Sequence edits to a minibinder against Arabidopsis profilin-1

The target is profilin-1 from Arabidopsis thaliana.

Target sequence: MSWQSYVDDHLMCDVEGNHLTAAAILGQDGSVWAQSAKFPQLKPQEIDGIKKDFEEPGFLAPTGLFLGGEKYMVIQGEQGAVIRGKKGPGGVTIKKTNQALVFGFYDEPMTGGQCNLVVERLGDYLIESEL

Starting binder sequence: SLVPAGEIMNRADLIATLREIRRRLFEPFLGDLEHAEATSESPEQAERRKRAALRFFRDSLAFQFRQIIKRFLSQ

Computed backbone of the complex, before any changes:
Amino acid sequence: MSWQSYVDDHLMCDVEGNHLTAAAILGQDGSVWAQSAKFPQLKPQEIDGIKKDFEEPGFLAPTGLFLGGEKYMVIQGEQGAVIRGKKGPGGVTIKKTNQALVFGFYDEPMTGGQCNLVVERLGDYLIESEL
Amino acid sequence: SLVPAGEIMNRADLIATLREIRRRLFEPFLGDLEHAEATSESPEQAERRKRAALRFFRDSLAFQFRQIIKRFLSQ
């Protein structure tokens, strides 16, 4: 399966009548392996912050998570594995795998739980596949 | 979605949905099995990756069939 097919068919898919607003799979160096049309261009320092927070849980909490220049409040994630951010009624889930970072953005009516479901399901599959 | 939310599913919609399941879920699953066989470093790694692909396909398919059943039976 191509990386773009994972984004199109398993991230941007229907989840109980709702869809992510944007999604992507990045290499941990920040390279874009695949992305949806509305995925923001991330700055190098934003990628560095994400990587550091995975290495040192809590790194981003005091300052916020910035994605495409937009600030998200860091909420309860999974240390070393999942970063979650909230901005108004929407948010983001970032799942770390062995080789990649999986991103999903949502806005209402999609819930953070629905976003977590699709992002983490794909991420877990990639981890099980040693990716 | 492979099944449009809130729409009444007729026979033609069901057939179209099943064709999309074949194209978007089943065919890529077969590709993942071939990739695991071709690129794995050991038989044990190939087996783990094939099992992961099967679980992912099963879970994705189960979700789609639940949506189909709900809409078909609610007619």

All structures are computed, and statements about binding describe the predicted quality of the interface, with no experiments behind them.

The first variant carries R49K, in helix 2 of the binder, and the modelled interaction gets slightly stronger. Arg49 rests against target Ser129, whereas Lys49 only grazes Ser129 and Glu130. The positive charge stays near the target's acidic C-terminal end, but the contacts do not explain the small gain. This variant becomes the current lead.

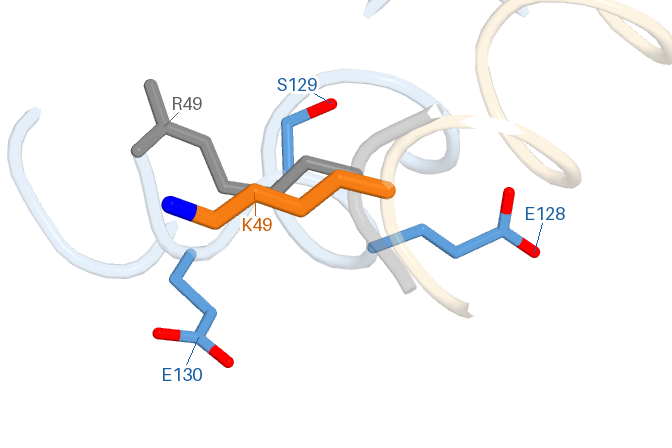
R49K beside target Glu128, Ser129 and Glu130, with the old side chain in gray, the new one in orange and target residues in blue. These views use one predicted model apiece and draw its polar contacts as dashes; the discussion ignores those that don't recur across predictions.

Combining A53V, R55H and F63K in helix 2 makes the modelled interaction much weaker. In the current lead, Ala53 sits against target Tyr125, Arg55 forms a salt bridge with target Glu128, and Phe63 contacts target Val15. The variant cannot be placed reliably on the target. Crowding at position 53, loss of charge at 55 and a new charge at a nonpolar contact are all plausible causes, but they cannot be separated. The edits are dropped.

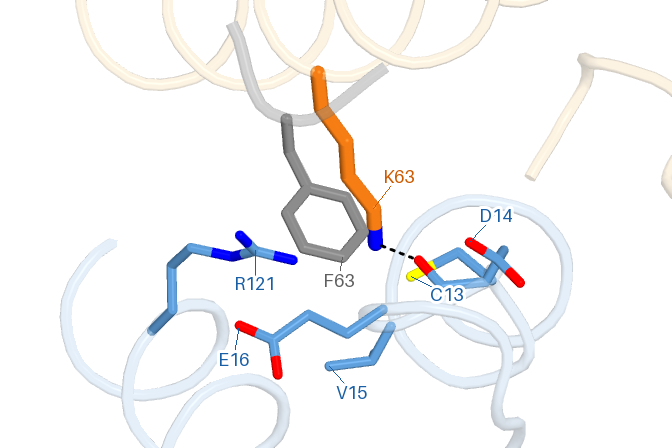
F63K with target Cys13, Asp14, Val15, Glu16 and Arg121.

With R48I, also in helix 2, the modelled interaction weakens. Arg48 pairs with the carboxylate of target Glu130, which isoleucine cannot do. Losing this salt bridge may be the cause, although the variant yields no dependable binding geometry in which to check. Arg48 stays.

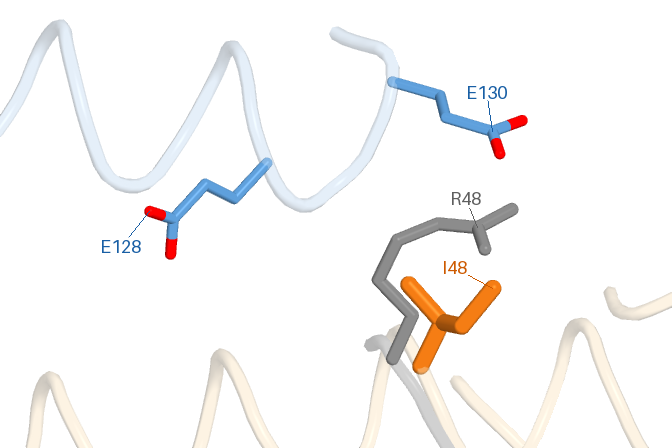
R48I with target Glu128 and Glu130.

The next variant joins K49Q, A53Y and F56Q, and its modelled interaction is far weaker. In the current lead, Phe56 on helix 2 nestles among target His10, Arg121, Leu122 and Tyr125, spanning the target's N-terminal and C-terminal helices. The edits replace that ring with a polar amide, put a bulky side chain where Ala53 meets target Tyr125, and remove the charge near target Glu130. Any of these could contribute to the uncertain placement of the variant, and none is kept.

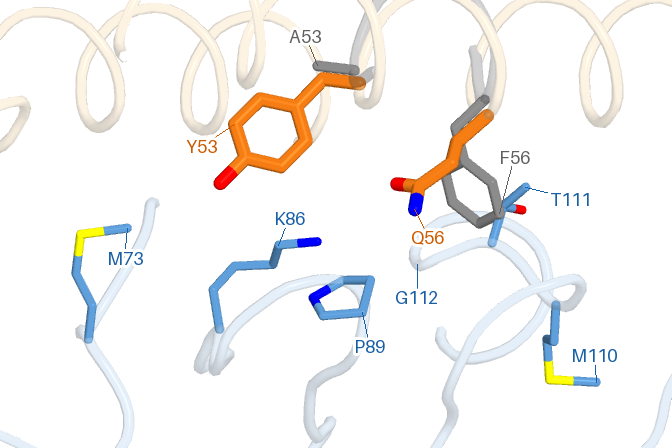
F56Q and A53Y, with the old binder overlaid on the new pose, near target Met73, Lys86, Pro89 and Met110.

Q67S, late in helix 2, leaves the modelled interaction essentially unchanged. Gln67 hydrogen-bonds to the backbone of target Glu16, while the shorter Ser67 touches and hydrogen-bonds to Asp14 in the same target loop. Binder Lys70 trades its salt bridge with Glu16 for a bond to that residue's backbone. Elsewhere, binder Ser60 gains a hydrogen bond to target Arg121 and binder Phe63 leaves target Val15, among other exchanges. Gains and losses appear to cancel, and the current lead keeps Gln67.

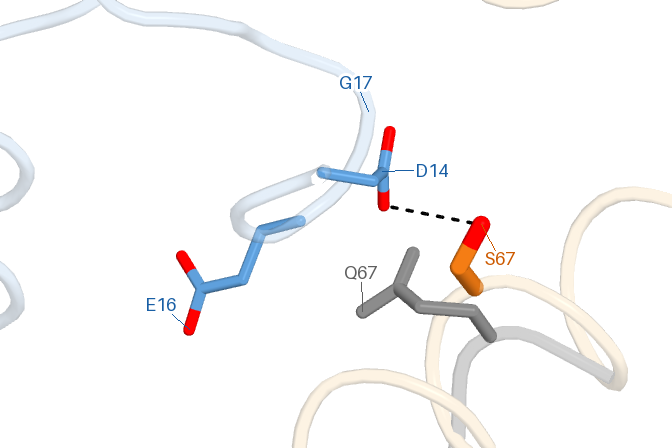
Q67S with target Asp14, Glu16 and Gly17.

In helix 1, R24Y weakens the modelled interaction sharply. Arg24 lies against target Asp9 and forms a salt bridge with it, whereas the tyrosine variant has no trustworthy pose. A rigid, neutral ring is probably a poor substitute for a flexible cation beside this acidic residue. The edit is discarded.

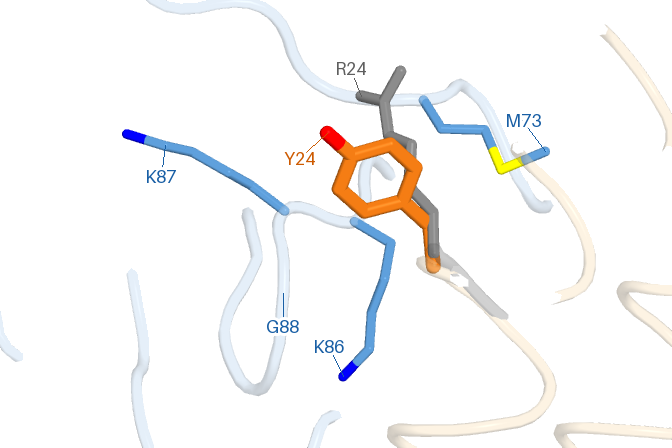
R24Y, with the old binder overlaid on the new pose, near target Met73, Lys86, Lys87 and Gly88.

When K49R, R55K and F56Y are made together, the modelled interaction holds about steady. Arg49 hydrogen-bonds to the backbone of target Ser129, and Lys55 preserves the salt bridge with target Glu128. Tyr56 keeps the neighbours of the phenylalanine and adds a hydrogen bond to target His10. Binder Ser1 and Arg24 gain hydrogen bonds, but Arg24 loses its salt bridge with target Asp9, and binder Gln67 and Lys70 lose their polar links to target Glu16. These conservative edits seem tolerated as a set, but are not carried forward.

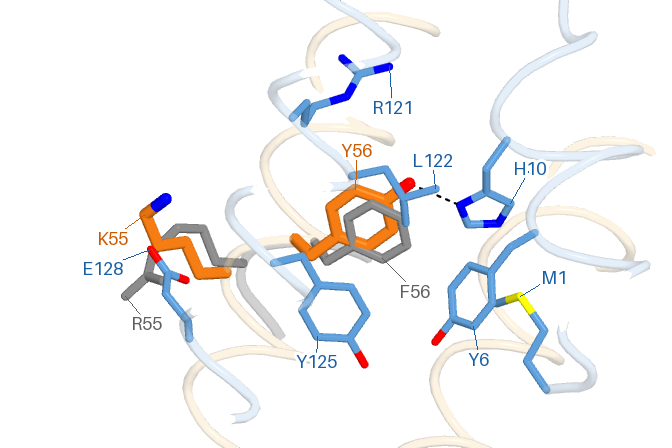
F56Y and R55K with target Tyr6, His10, Arg121, Leu122, Tyr125 and Glu128.

F56W on its own gives a weaker modelled interaction. Phe56 fits between target His10, Arg121, Leu122 and Tyr125, but with tryptophan the binder finds no well-defined position. Since tyrosine is accommodated in the preceding variant, the likely difficulty is the size of the fused ring system. Phe56 is retained.

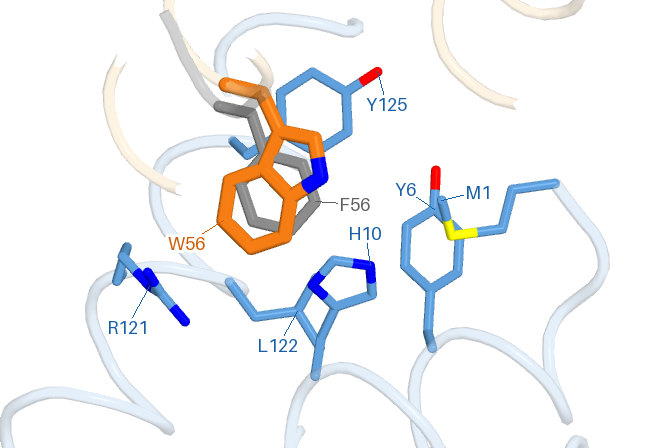
F56W with target Tyr6, His10, Arg121, Leu122 and Tyr125.

With L25N in helix 1, the modelled interaction gets much stronger. Both Leu25 and Asn25 make only glancing contact with target His10, so the residue's own contacts do not account for the result. The differences lie elsewhere. Binder Asp32 hydrogen-bonds to target Tyr6 in place of the Met1 backbone, and binder His35 and Lys49 settle against target Leu131 and Ser129, respectively. Binder Phe56 loses contact with target Arg121, and binder Lys70 its salt bridge with target Glu16. The edit may act indirectly, by adjusting how the helices sit on the target. This variant becomes the current lead.

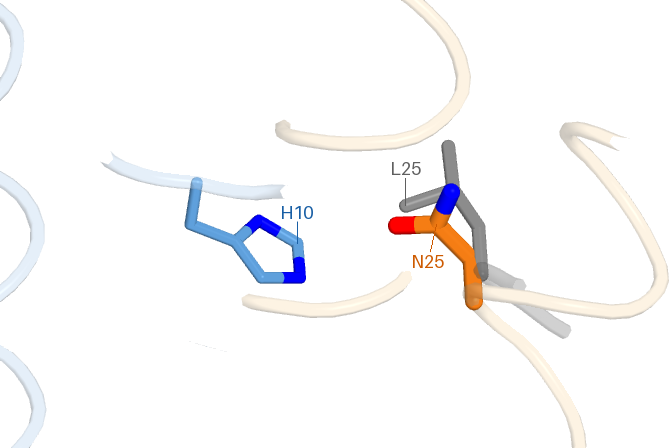
L25N with target His10.

On this background, K49R makes no appreciable difference to the modelled interaction. Lys49 lies against target Ser129 and Glu130, while Arg49 contacts Ser129 and hydrogen-bonds to its backbone. Binder His35 also loses its contact with target Leu131. Either cation appears to serve here, and the current lead keeps Lys49.

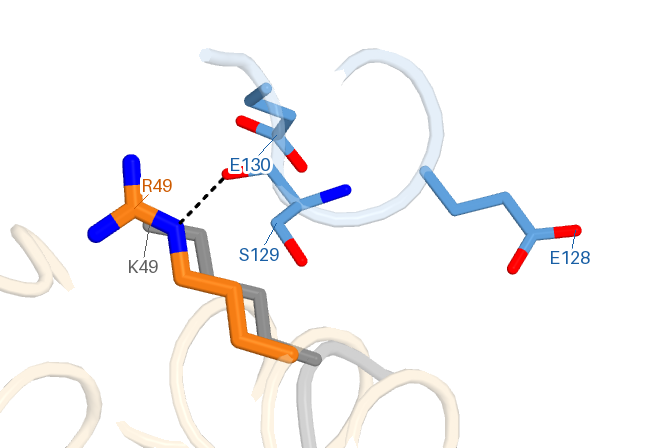
K49R with target Glu128, Ser129 and Glu130.

A variant carrying R55Y, F63D and Q64Y in helix 2 shows a much weaker modelled interaction. In the current lead, Arg55 pairs with target Glu128, Phe63 covers target Val15, Leu117 and Arg121, and Gln64 hydrogen-bonds to the backbone of target Asp9. No reliable pose emerges after the edits. A lost salt bridge, a carboxylate on a largely nonpolar patch and a bulky ring in place of an amide could each be responsible. All are dropped.

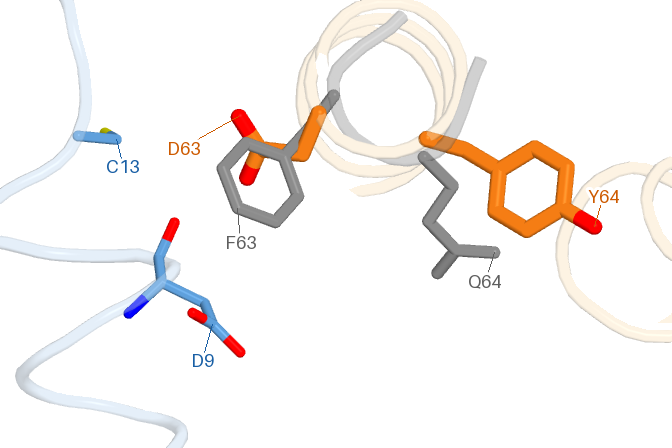
F63D and Q64Y, with the old binder overlaid on the new pose, near target Asp9 and Cys13.

Together, K49R, F56Y and Q67N greatly weaken the modelled interaction. Arg49 and Tyr56 again hydrogen-bond to target Ser129 and His10, respectively. Asn67 rests on target Glu16, but lacks the glutamine's bond to that backbone and its contact with target Asp14. The binder shifts, bringing its Leu2 and Ala5 onto the target around Asp14, Gly17 and His19 and breaking the salt bridge from binder Arg24 to target Asp9. The other edits are tolerated in earlier variants, so suspicion falls on Q67N, although it is not tested alone. The current lead stands.

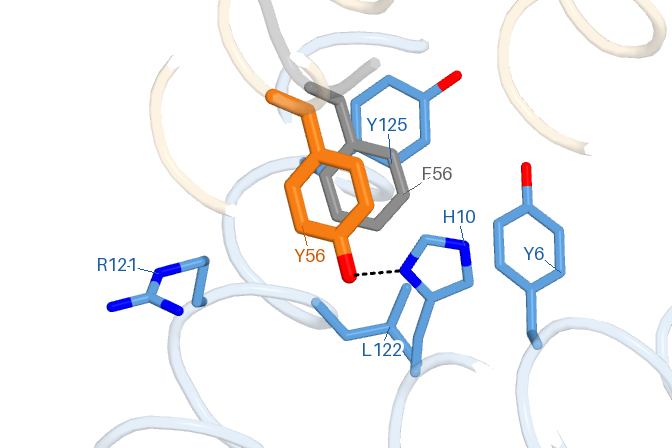
F56Y with target Tyr6, His10, Arg121, Leu122 and Tyr125.

Under the single edit Q67V, the modelled interaction becomes far weaker. Val67 touches target Asp14 and Glu16, but its side chain cannot hydrogen-bond to the Glu16 backbone. Binder His35, Lys49 and Phe63 also lose contact with target Leu131, Glu130 and Arg121, respectively. Taken with the serine and asparagine variants, this suggests that the target loop favors a well-placed hydrogen bond, which serine finds at Asp14 and asparagine does not make. The inference is tentative, because the K49R, R55K, F56Y variant loses the Gln67 bond at no net cost. Gln67 stays.

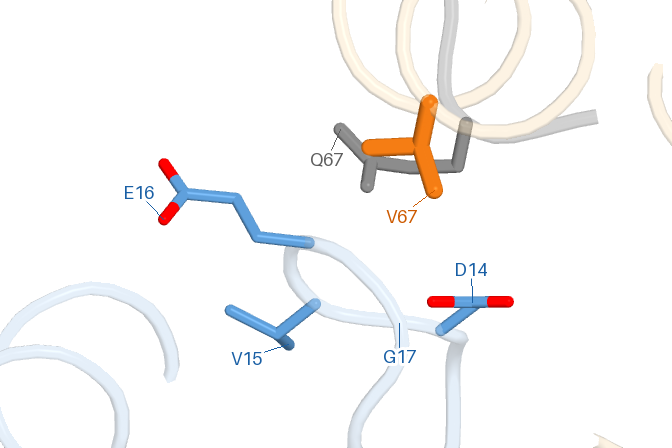
Q67V with target Asp14, Val15, Glu16 and Gly17.

The combination of P28I, Q45R and K49R strengthens the modelled interaction. In helix 1, Pro28 hardly reaches target Ser5, whereas Ile28 lies across Ser5, Tyr6 and Asp9. In helix 2, Arg45 replaces the glutamine's hydrogen bond to target Glu130 with a salt bridge, and Arg49 bonds to the backbone of target Ser129. Binder Asp32 and Phe56 gain packing against target Tyr125 and Arg121, respectively, and binder Gln64 hydrogen-bonds to target His10. Because K49R alone is neutral, the gain probably involves fuller contact at position 28, charge pairing at 45, or both. The variant becomes the current lead.

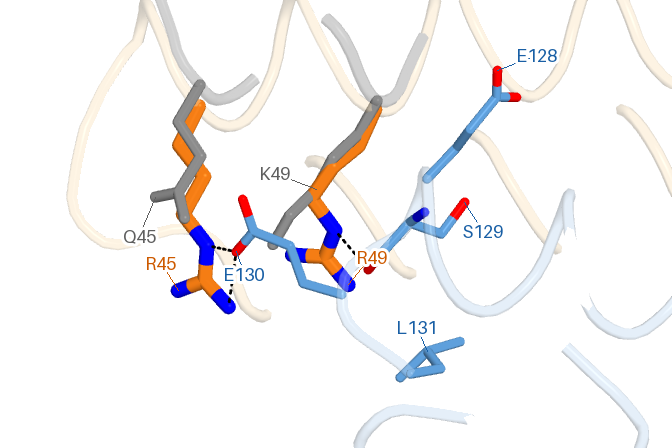
K49R and Q45R with target Glu128, Ser129, Glu130 and Leu131.

After I28N, the modelled interaction is about as strong as before. Asn28 exchanges the packing of isoleucine for hydrogen bonds to target Ser5, Asp9 and His10. Other contacts rearrange, with binder Ile68 reaching target Asp14 and binder Phe63 leaving target Val15. This partly polar face of the target seems to accept either kind of side chain. The current lead keeps Ile28.

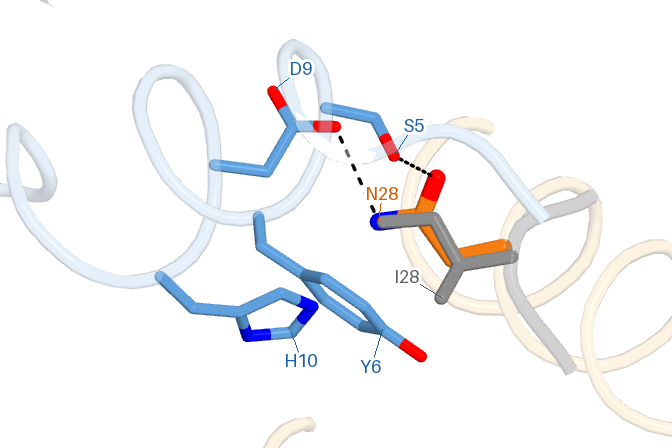
I28N with target Ser5, Tyr6, Asp9 and His10.

R48W has little net effect on the modelled interaction. The salt bridge with target Glu130 disappears, as does the packing of binder Arg45 against that residue, but Trp48 lies on target Glu128 and hydrogen-bonds to its backbone. That bond, which an isoleucine side chain cannot offer, may explain the contrast with R48I, although Arg45 now also supplies a nearby positive charge. The edit is not adopted.

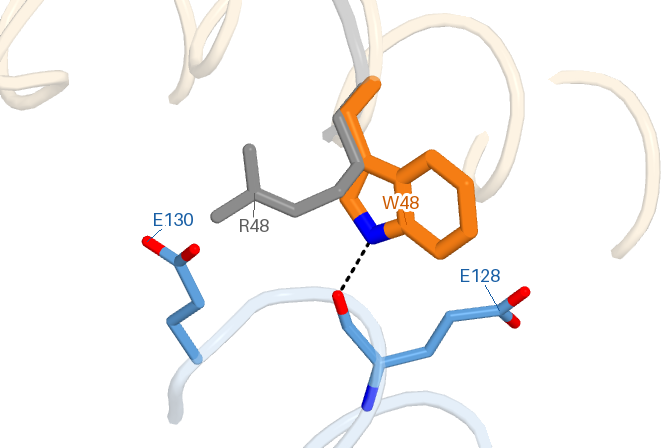
R48W with target Glu128 and Glu130.

The best design overall is the variant from the P28I, Q45R and K49R step, and its modelled interaction is much stronger than that of the starting binder, with a confidently predicted interface. It differs from the start by L25N, P28I and Q45R, since position 49 has returned to arginine.

Final binder sequence: SLVPAGEIMNRADLIATLREIRRRNFEIFLGDLEHAEATSESPERAERRKRAALRFFRDSLAFQFRQIIKRFLSQ

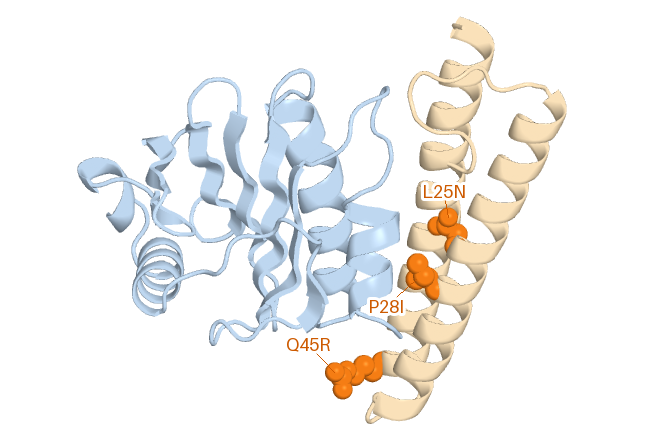
The whole final complex, with the target in pale blue, the binder in pale orange and the side chains that differ from the start as orange spheres.

The predictions favor a binder that spans the target's two terminal helices with a nonpolar centre. Binder position 56 suits a single aromatic ring against target His10, Arg121, Leu122 and Tyr125. Beside it, the small Ala52 and Ala53 lie on target Tyr125, and Phe63 covers target Val15, Leu117 and Val118. Around this centre, the predictions favor cations facing the target's acids: binder Arg24 at Asp9, Arg45 and Arg48 at Glu130, and arginine or lysine at position 55 for Glu128. Either cation also serves at position 49, beside target Ser129, and tryptophan is tolerated at 48 with Arg45 present.

Polar side chains complete the predicted interface, with binder Asp32 bonding to target Tyr6 and Tyr125, Gln64 to target Asp9 and His10, and Gln67 to the backbone of target Glu16. Asparagine is strongly preferred to leucine at binder position 25, apparently for indirect reasons, and position 28 accepts isoleucine or asparagine. The predictions disfavor tyrosine at 24, isoleucine at 48, tryptophan at 56 and valine at 67. With less certainty, because the evidence comes from combined edits, they also argue against larger residues at 53, loss of the charge at 55, glutamine at 56, charged residues at 63, tyrosine at 64 and asparagine at 67.